Designing a minibinder against an LTD domain-containing protein from Rothia kristinae

A histidine on one of the target's strands marked this site, its ring able both to pack against hydrocarbon and to form hydrogen bonds. The target was an LTD domain-containing protein from Rothia kristinae, possibly just one domain of it, and the binder was a helical chain of 77 residues. All structures and outcomes here were predicted by computer, and none was measured.

Target sequence: MEPMPFLYSRSLRTAAAAAALAVLIPAATMAPADAAVGKPVDIVKIRYDLPGNDGSGNRQYVQEFIQLRNVSGRPVNLTGYRVQDDGAKHTFAFPRNFVLGAGKTVEVHSGKGRATGSIQYWNTTSFVWNNDHDRATLRDGRGKVLETCGYVGTHAKGGATKTC

Starting binder: QNLTEKEQDKIIKEKFMEIIETGKMNEEEVKELVRKYGKERLERLFIEAIEELKKQKKKVSHAKKLMDAIDKFAKQQ

The predicted pose of the binder on its target:
Amino acid sequence: MEPMPFLYSRSLRTAAAAAALAVLIPAATMAPADAAVGKPVDIVKIRYDLPGNDGSGNRQYVQEFIQLRNVSGRPVNLTGYRVQDDGAKHTFAFPRNFVLGAGKTVEVHSGKGRATGSIQYWNTTSFVWNNDHDRATLRDGRGKVLETCGYVGTHAKGGATKTC
Amino acid sequence: QNLTEKEQDKIIKEKFMEIIETGKMNEEEVKELVRKYGKERLERLFIEAIEELKKQKKKVSHAKKLMDAIDKFAKQQ
């Protein structure tokens, strides 16, 4: 009979149960779980520069976006959540009763367009994200800062995205 | 002698401006700044440093080097 010795029970029992669950979660999916510590919604990325000529007009504006992900493991009501660029020159507020399902993403696009459960719009007549530098701030419905994500542009010809 | 938040910000911004313009960076010092003041505050000061250098018509050639270091050390927190 193996008594509950320090070495045996630690090596065999906890590793079998906990390690199997941890090992079954791919590294990429573990990264979102790690990001969930301390906040329910994460900034995934910012598409701040377009491929080719920058042009001006709604067709160009809507190609910029910031992507958010619900990392809480449960549906999150984003009522009053806000996204701001640097200095809060532009503020986007999620509509009342906007619910983002567990693990789901939503993109908030510059310019104007038809909103859906996965795509929202700043409703601007301009770009939001500066091509040379900017900083996003994500706030919850109480105004608490959940995350910031700053970038410096690379001036890449194929456009540019900051991974947060 | 405890510095006010505003005085701390000024010192950090001036350090960042030097790094952004010259590329001379002490990585251990930046790591300690991230640990002590956090990513959010340093990102704000980083952006302010860029804006100030541009107002002064100075180079911002090494801005990405500094932003990458801040990102790296924040992920180690």

That histidine was His133. The binder's third helix ran past it and the target's Arg135, Val145 and Thr148, while the fourth reached the target's Val152 and Lys162. Each variant was built on, and compared with, the best design so far, called the reference.

The first variant was Glu18Arg/Glu43Asp. Glu18, in the first helix, had no steady target contact, whereas Glu43, in the third, hydrogen-bonded to the target's Thr148 and Gly150 backbone and lay against Cys149. Predicted binding was improved, and this became the reference. Asp43 kept a hydrogen bond to Thr148 and met the target's Arg135, while Arg18 stayed clear of the interface. The binder shifted, bringing its Glu51 to His133 and its Met67 to Val152, but drawing Phe46 off Val152 and Lys64 off the target's Thr154. The shorter acid seemed the likelier cause, though the pairing left that unproven.

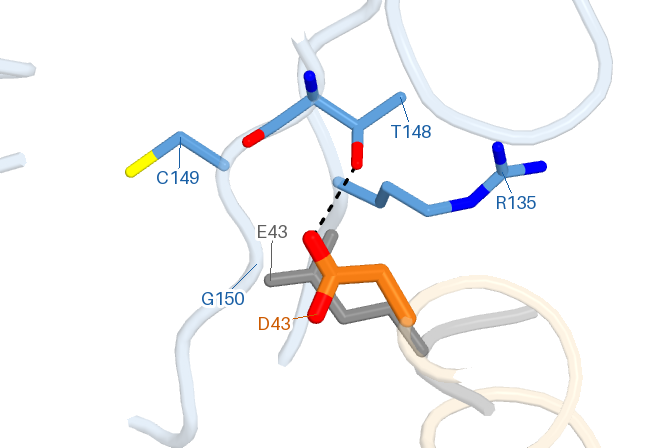
Glu43Asp beside the target's Arg135, Thr148, Cys149 and Gly150, with the old side chain gray, the new one orange and target residues blue. Throughout, dashed lines are the polar contacts of just the one model drawn; only those that persist from model to model count as bonds in the text.

Lys39Glu/Glu40Tyr altered neighbors in the third helix. Lys39 had hydrogen-bonded to the backbone of the target's Thr148, and Glu40 had rested on Val145 and Thr148. This was a far poorer predicted binder, with no dependable placement on the target. Glutamate could not donate lysine's hydrogen bond, and tyrosine may have been too bulky, but either could have been responsible.

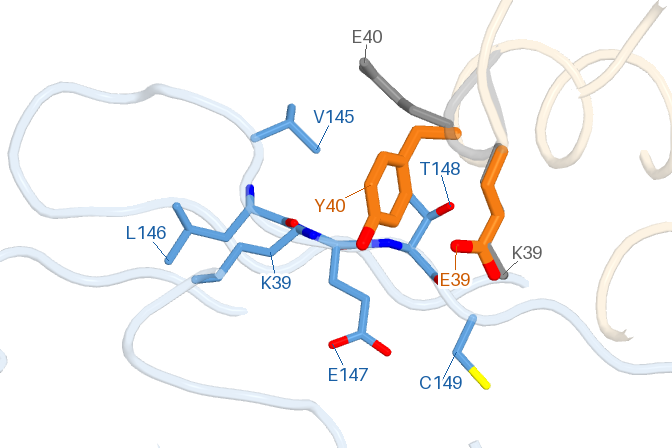
Lys39Glu/Glu40Tyr laid onto the reference pose, near the target's Val145, Glu147 and Thr148.

Lys54Glu/Met67Phe spanned both contacting helices. Lys54, in the third, formed a salt bridge with the target's Asp132 and leaned on His133; Met67, in the fourth, covered the target's Tyr151 and Val152. Predicted binding fell sharply, and the binder's position became uncertain. An acid facing Asp132 could have been repelled, or a rigid ring may have fitted less well than flexible methionine.

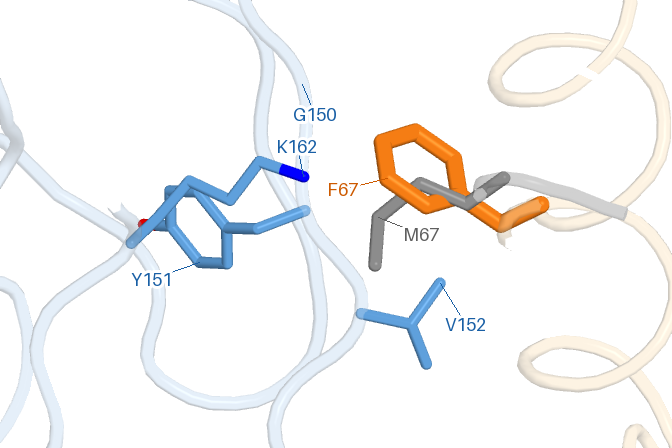
Met67Phe with the target's Gly150, Tyr151, Val152 and Lys162.

In Arg44Met/Ile50Asn, both in the third helix, the original arginine lay along the target's Arg135 and the isoleucine touched His133 and Val152. Predicted binding was greatly reduced, and no trustworthy complex emerged. One edit removed a charge and the other made a hydrophobic contact polar; their effects could not be separated.

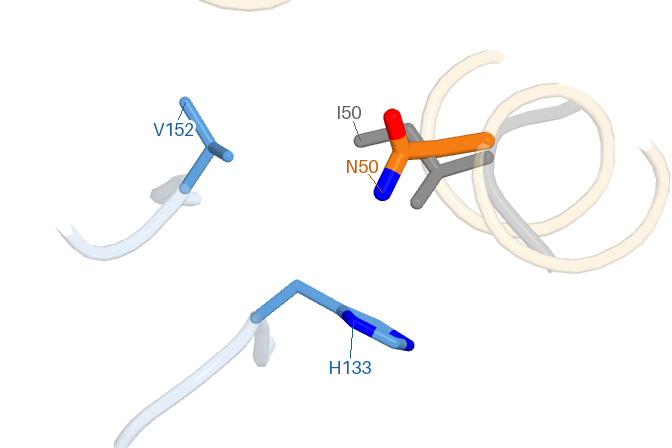
Ile50Asn laid onto the reference pose, beside the target's His133 and Val152.

Glu51Leu replaced a third-helix acid that touched the target's His133 and sat close to the like charge of Asp86. The result was a much poorer predicted binder that could not be placed reliably. Removing a repulsion might have been expected to help, so the glutamate perhaps offered something beside the histidine that leucine could not.

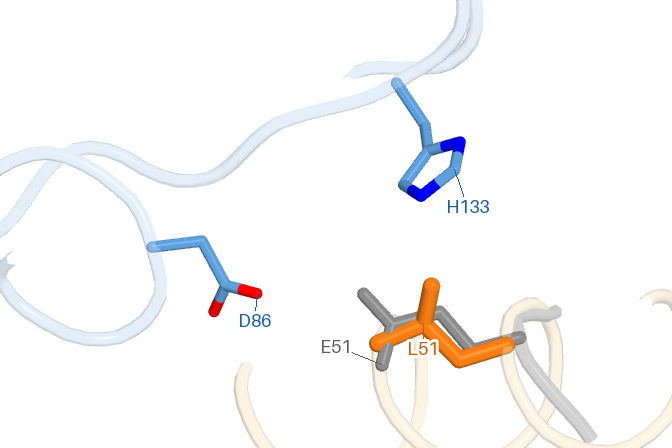
Glu51Leu near the target's Asp86 and His133.

Ala63Val enlarged a fourth-helix residue that sat against the target's Val152. Predicted binding dropped steeply, leaving no well-defined pose. There may have been room for only a methyl group, and valine is also less suited to a helix than alanine.

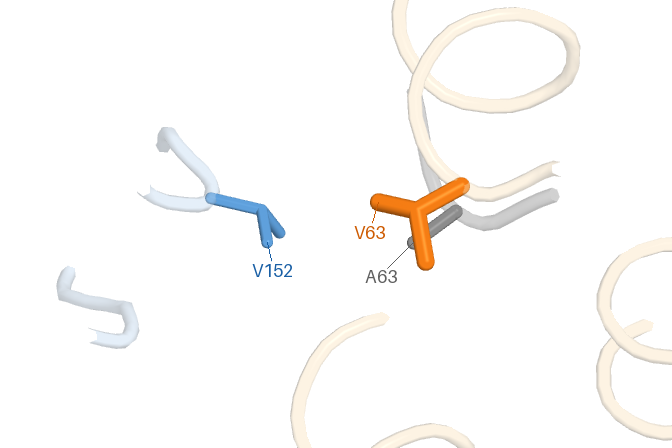
Ala63Val facing the target's Val152.

Lys64Leu changed the adjacent binder residue, which only grazed the target's Val152. This too was a far poorer predicted binder. Leucine did settle against Val152 and Thr154, so the contacts did not explain the loss.

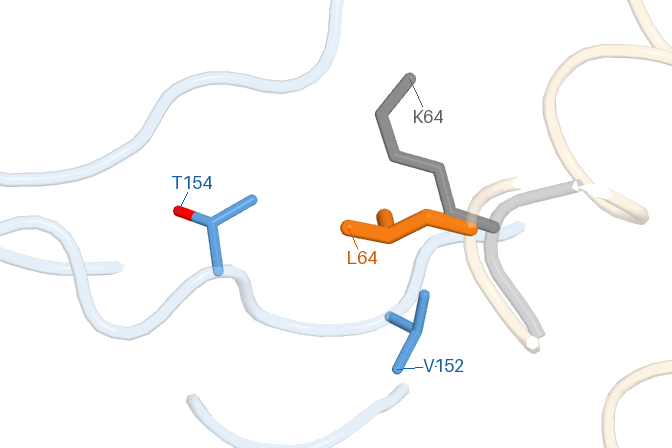
Lys64Leu with the target's Val152 and Thr154.

Arg44Ile singled out the binder arginine that lay along the target's Arg135. Predicted binding was heavily reduced, and the docking was unresolved. Arginines can stack their flat ends despite sharing a charge, and neither isoleucine nor the earlier methionine could have reproduced such an arrangement.

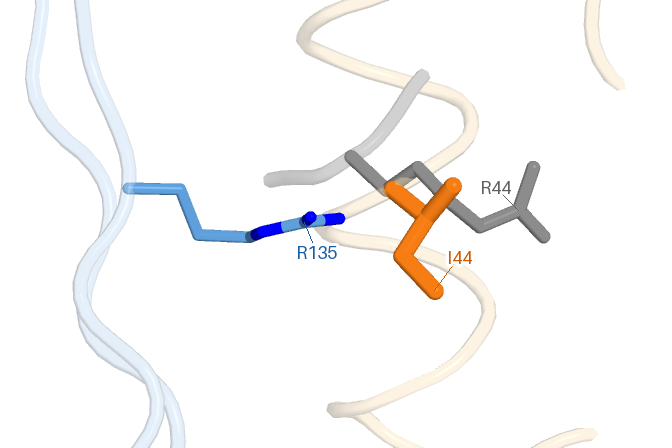
Arg44Ile next to the target's Arg135.

Lys54Arg/Ala63Val changed the lysine paired with the target's Asp132 and the alanine touching Val152. The pair gave a much poorer predicted binder of uncertain position. Since Ala63Val had done as much alone, little could be learned about arginine at 54.

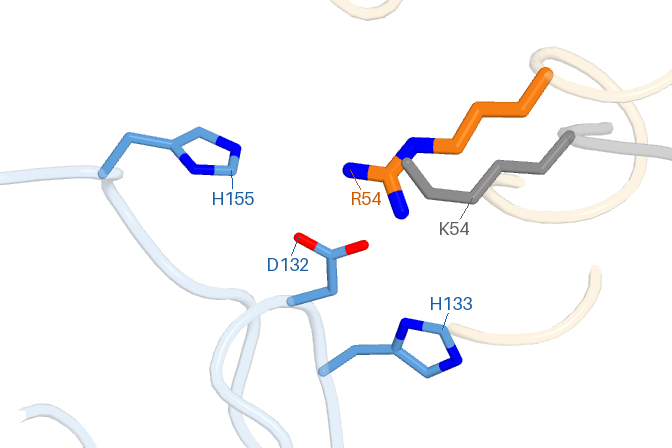
Lys54Arg among the target's Asp132, His133 and His155.

Lys39Tyr/Lys54Leu exchanged the lysines that held the target's Thr148 backbone and Asp132. Predicted binding declined greatly, with no credible pose. Leucine could form no salt bridge, and tyrosine may have missed the backbone, but the cost of each remained unknown.

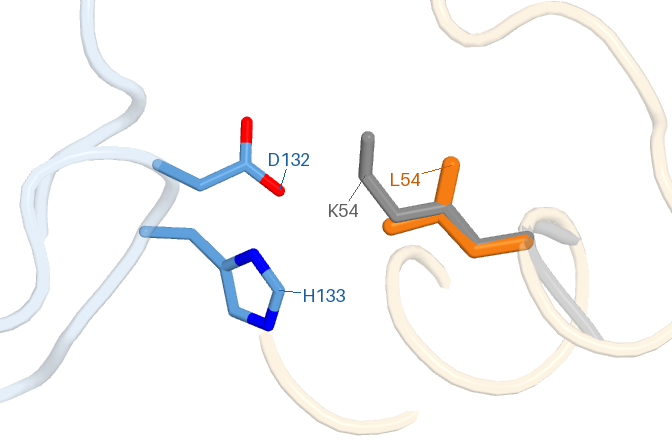
Lys54Leu laid onto the reference pose, by the target's Asp132 and His133.

Asp43Asn swapped acid for amide where the binder hydrogen-bonded to the target's Thr148 and touched Arg135. Predicted binding was strongly reduced, and the model could not settle on a complex. With size almost unchanged, the negative charge probably mattered, plausibly because Arg135 was near.

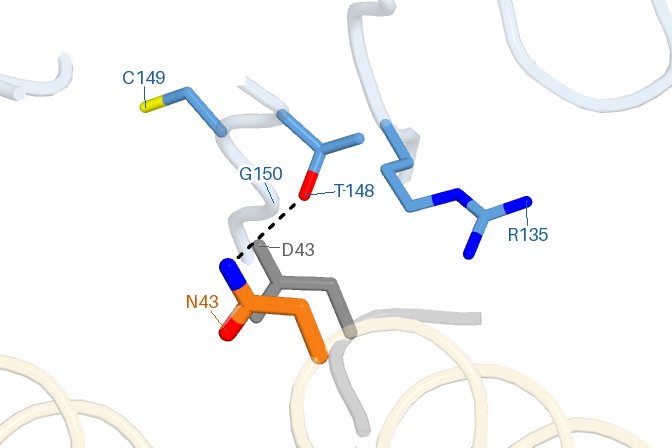
Asp43Asn with the target's Arg135, Thr148, Cys149 and Gly150.

Asp43Glu/Ile47Lys lengthened that same acid and replaced the isoleucine a turn along, which lay across the target's His133, Asp134 and Arg135. It was a far poorer predicted binder, lacking a reliable placement. Lysine may have been unwelcome beside Arg135, or the longer acid may have disturbed the fit.

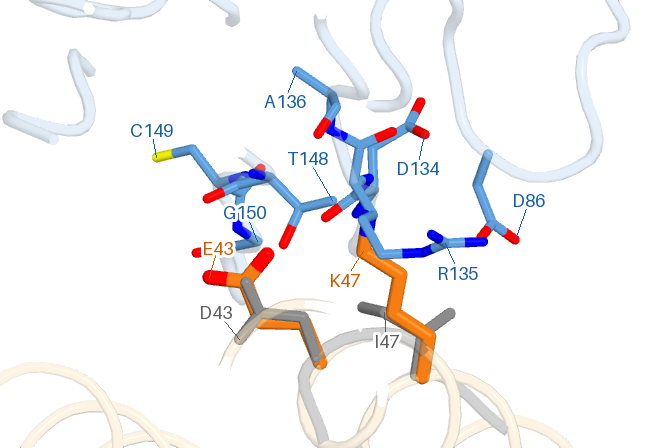
Asp43Glu/Ile47Lys laid onto the reference pose, near the target's Asp86, Asp134, Arg135 and Thr148.

Asp71Ser removed the fourth-helix acid that formed a salt bridge with the target's Lys162. Predicted binding suffered badly, and the pose became doubtful. Short, neutral serine could not replace the charge pair, which had probably anchored this helix.

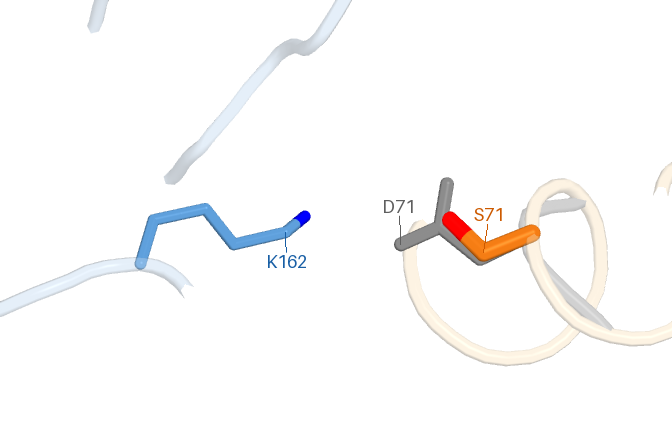
Asp71Ser laid onto the reference pose, opposite the target's Lys162.

Ile50Leu/Asp71Asn reshaped the isoleucine touching the target's His133 and Val152 and neutralized the partner of Lys162. Although both edits were conservative, predicted binding was much reduced and no convincing complex formed. As with serine, the missing charge at 71 could have sufficed, so leucine at 50 could not be judged.

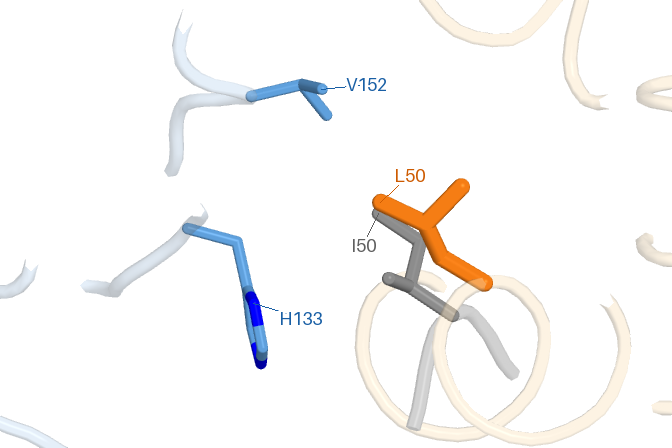
Ile50Leu beside the target's His133 and Val152.

Glu51Met returned to the binder acid near the target's His133 and Asp86. A much poorer predicted binder resulted. Methionine still touched His133, which suggested, together with leucine, that hydrophobic contact could not stand in for glutamate's polar end.

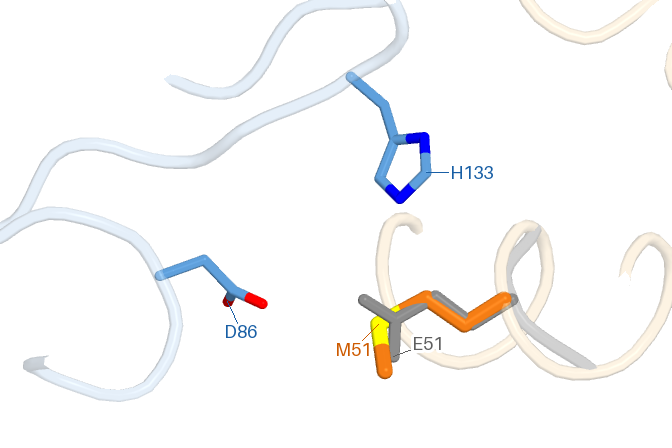
Glu51Met near the target's Asp86 and His133.

Glu40Ile changed the third-helix acid resting on the target's Val145 and Thr148. Predicted binding was greatly improved, and this variant became the reference. Isoleucine kept those partners, while the binder shifted and its Phe46 regained Val152. A compact hydrophobic side chain probably suited the methyl groups of valine and threonine better than a charge did. The earlier tyrosine had been larger and had come with Lys39Glu.

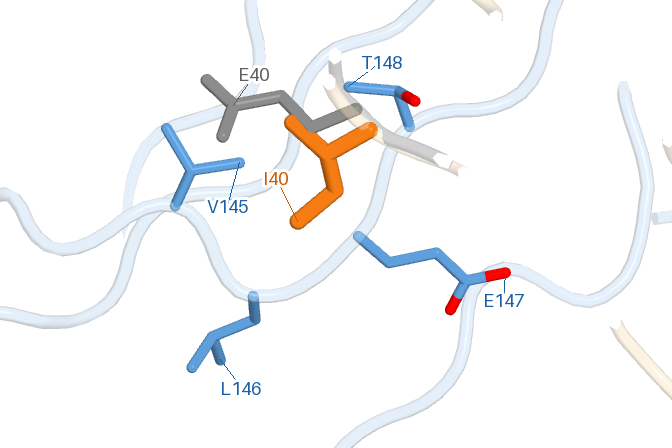
Glu40Ile against the target's Val145, Leu146, Glu147 and Thr148.

Asp43Glu, now by itself, restored the starting residue where aspartate hydrogen-bonded to and lay against the target's Thr148. Predicted binding fell a long way. Glutamate kept that bond and reached the backbone of the target's Cys149 and Gly150, and the binder's Lys64 and Met67 met Thr154 and Gly150. However, the binder's Lys39 lost the Thr148 backbone, Ile47 left Asp134, and Glu51 left His133. The extra methylene apparently displaced the helix, supporting aspartate as a source of the first variant's gain.

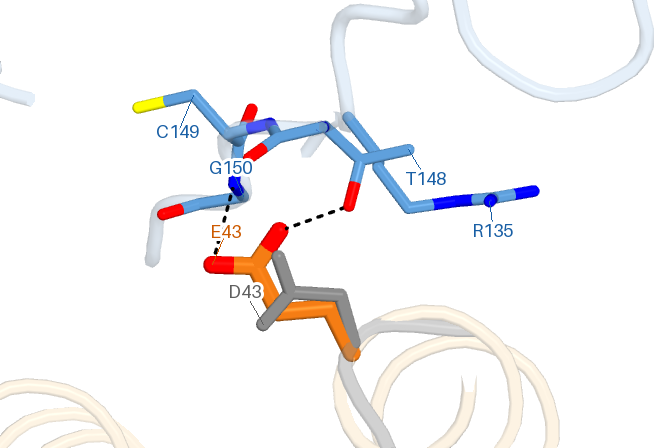
Asp43Glu with the target's Arg135, Thr148, Cys149 and Gly150.

Ile47His put a polar ring where the binder had covered the target's His133, Asp134 and Arg135. This was a poorer predicted binder. The histidine touched the target's Asp86 instead, and the binder's Glu51 no longer sat near that acid. Easing the repulsion seemingly did not repay the lost packing along the strand.

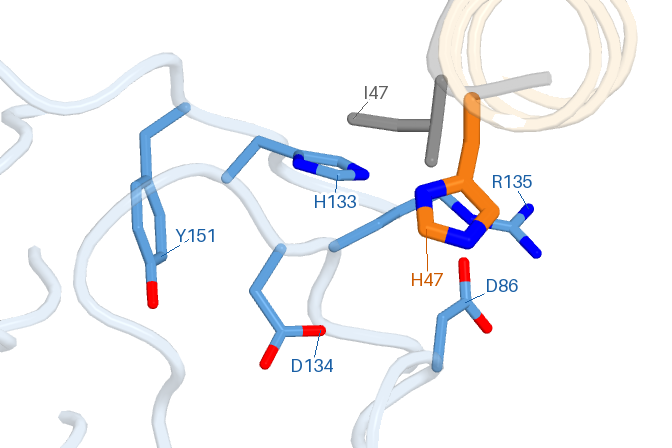
Ile47His among the target's Asp86, His133, Asp134 and Arg135.

The best design overall was therefore Glu18Arg/Glu40Ile/Glu43Asp, a far better predicted binder than the start, with a confidently modelled interface. In it, the binder's Glu51 hydrogen-bonded to His133, a possible reason why leucine and methionine had fared poorly there.

Final binder: QNLTEKEQDKIIKEKFMRIIETGKMNEEEVKELVRKYGKIRLDRLFIEAIEELKKQKKKVSHAKKLMDAIDKFAKQQ

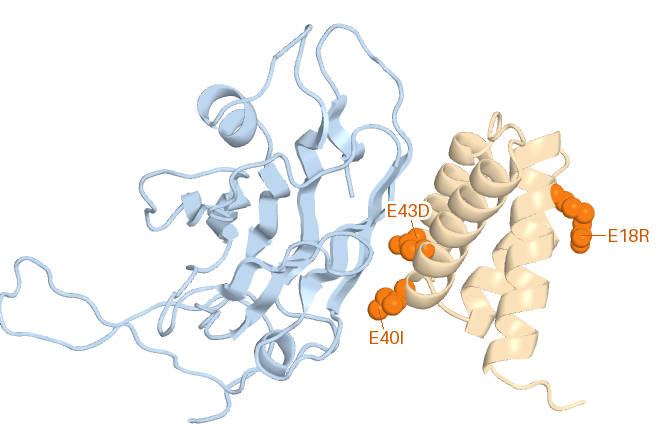
The whole final complex, with the target pale blue, the binder pale orange and side chains differing from the start as orange spheres.

For this target, the predictions favored a binder with a compact hydrophobic residue at 40 over Val145 and Thr148, and a short acid at 43 bonded to Thr148. They favored keeping arginine at 44 along Arg135, isoleucine at 47 across His133 to Arg135, glutamate at 51 beside His133, small alanine at 63 against Val152, and an acid at 71 for Lys162. The binder's Lys39, Ile50, Lys54 and Met67 also carried the interface but were never changed alone, and Phe46 was never changed, so their requirements were less certain.

The predictions argued against lengthening or neutralizing the acid at 43, putting histidine at 47, enlarging 63, dropping the charge at 71, or making 44, 51 or 64 hydrophobic. They favored a hydrophobic replacement only at 40, where the target offered small nonpolar groups to meet it.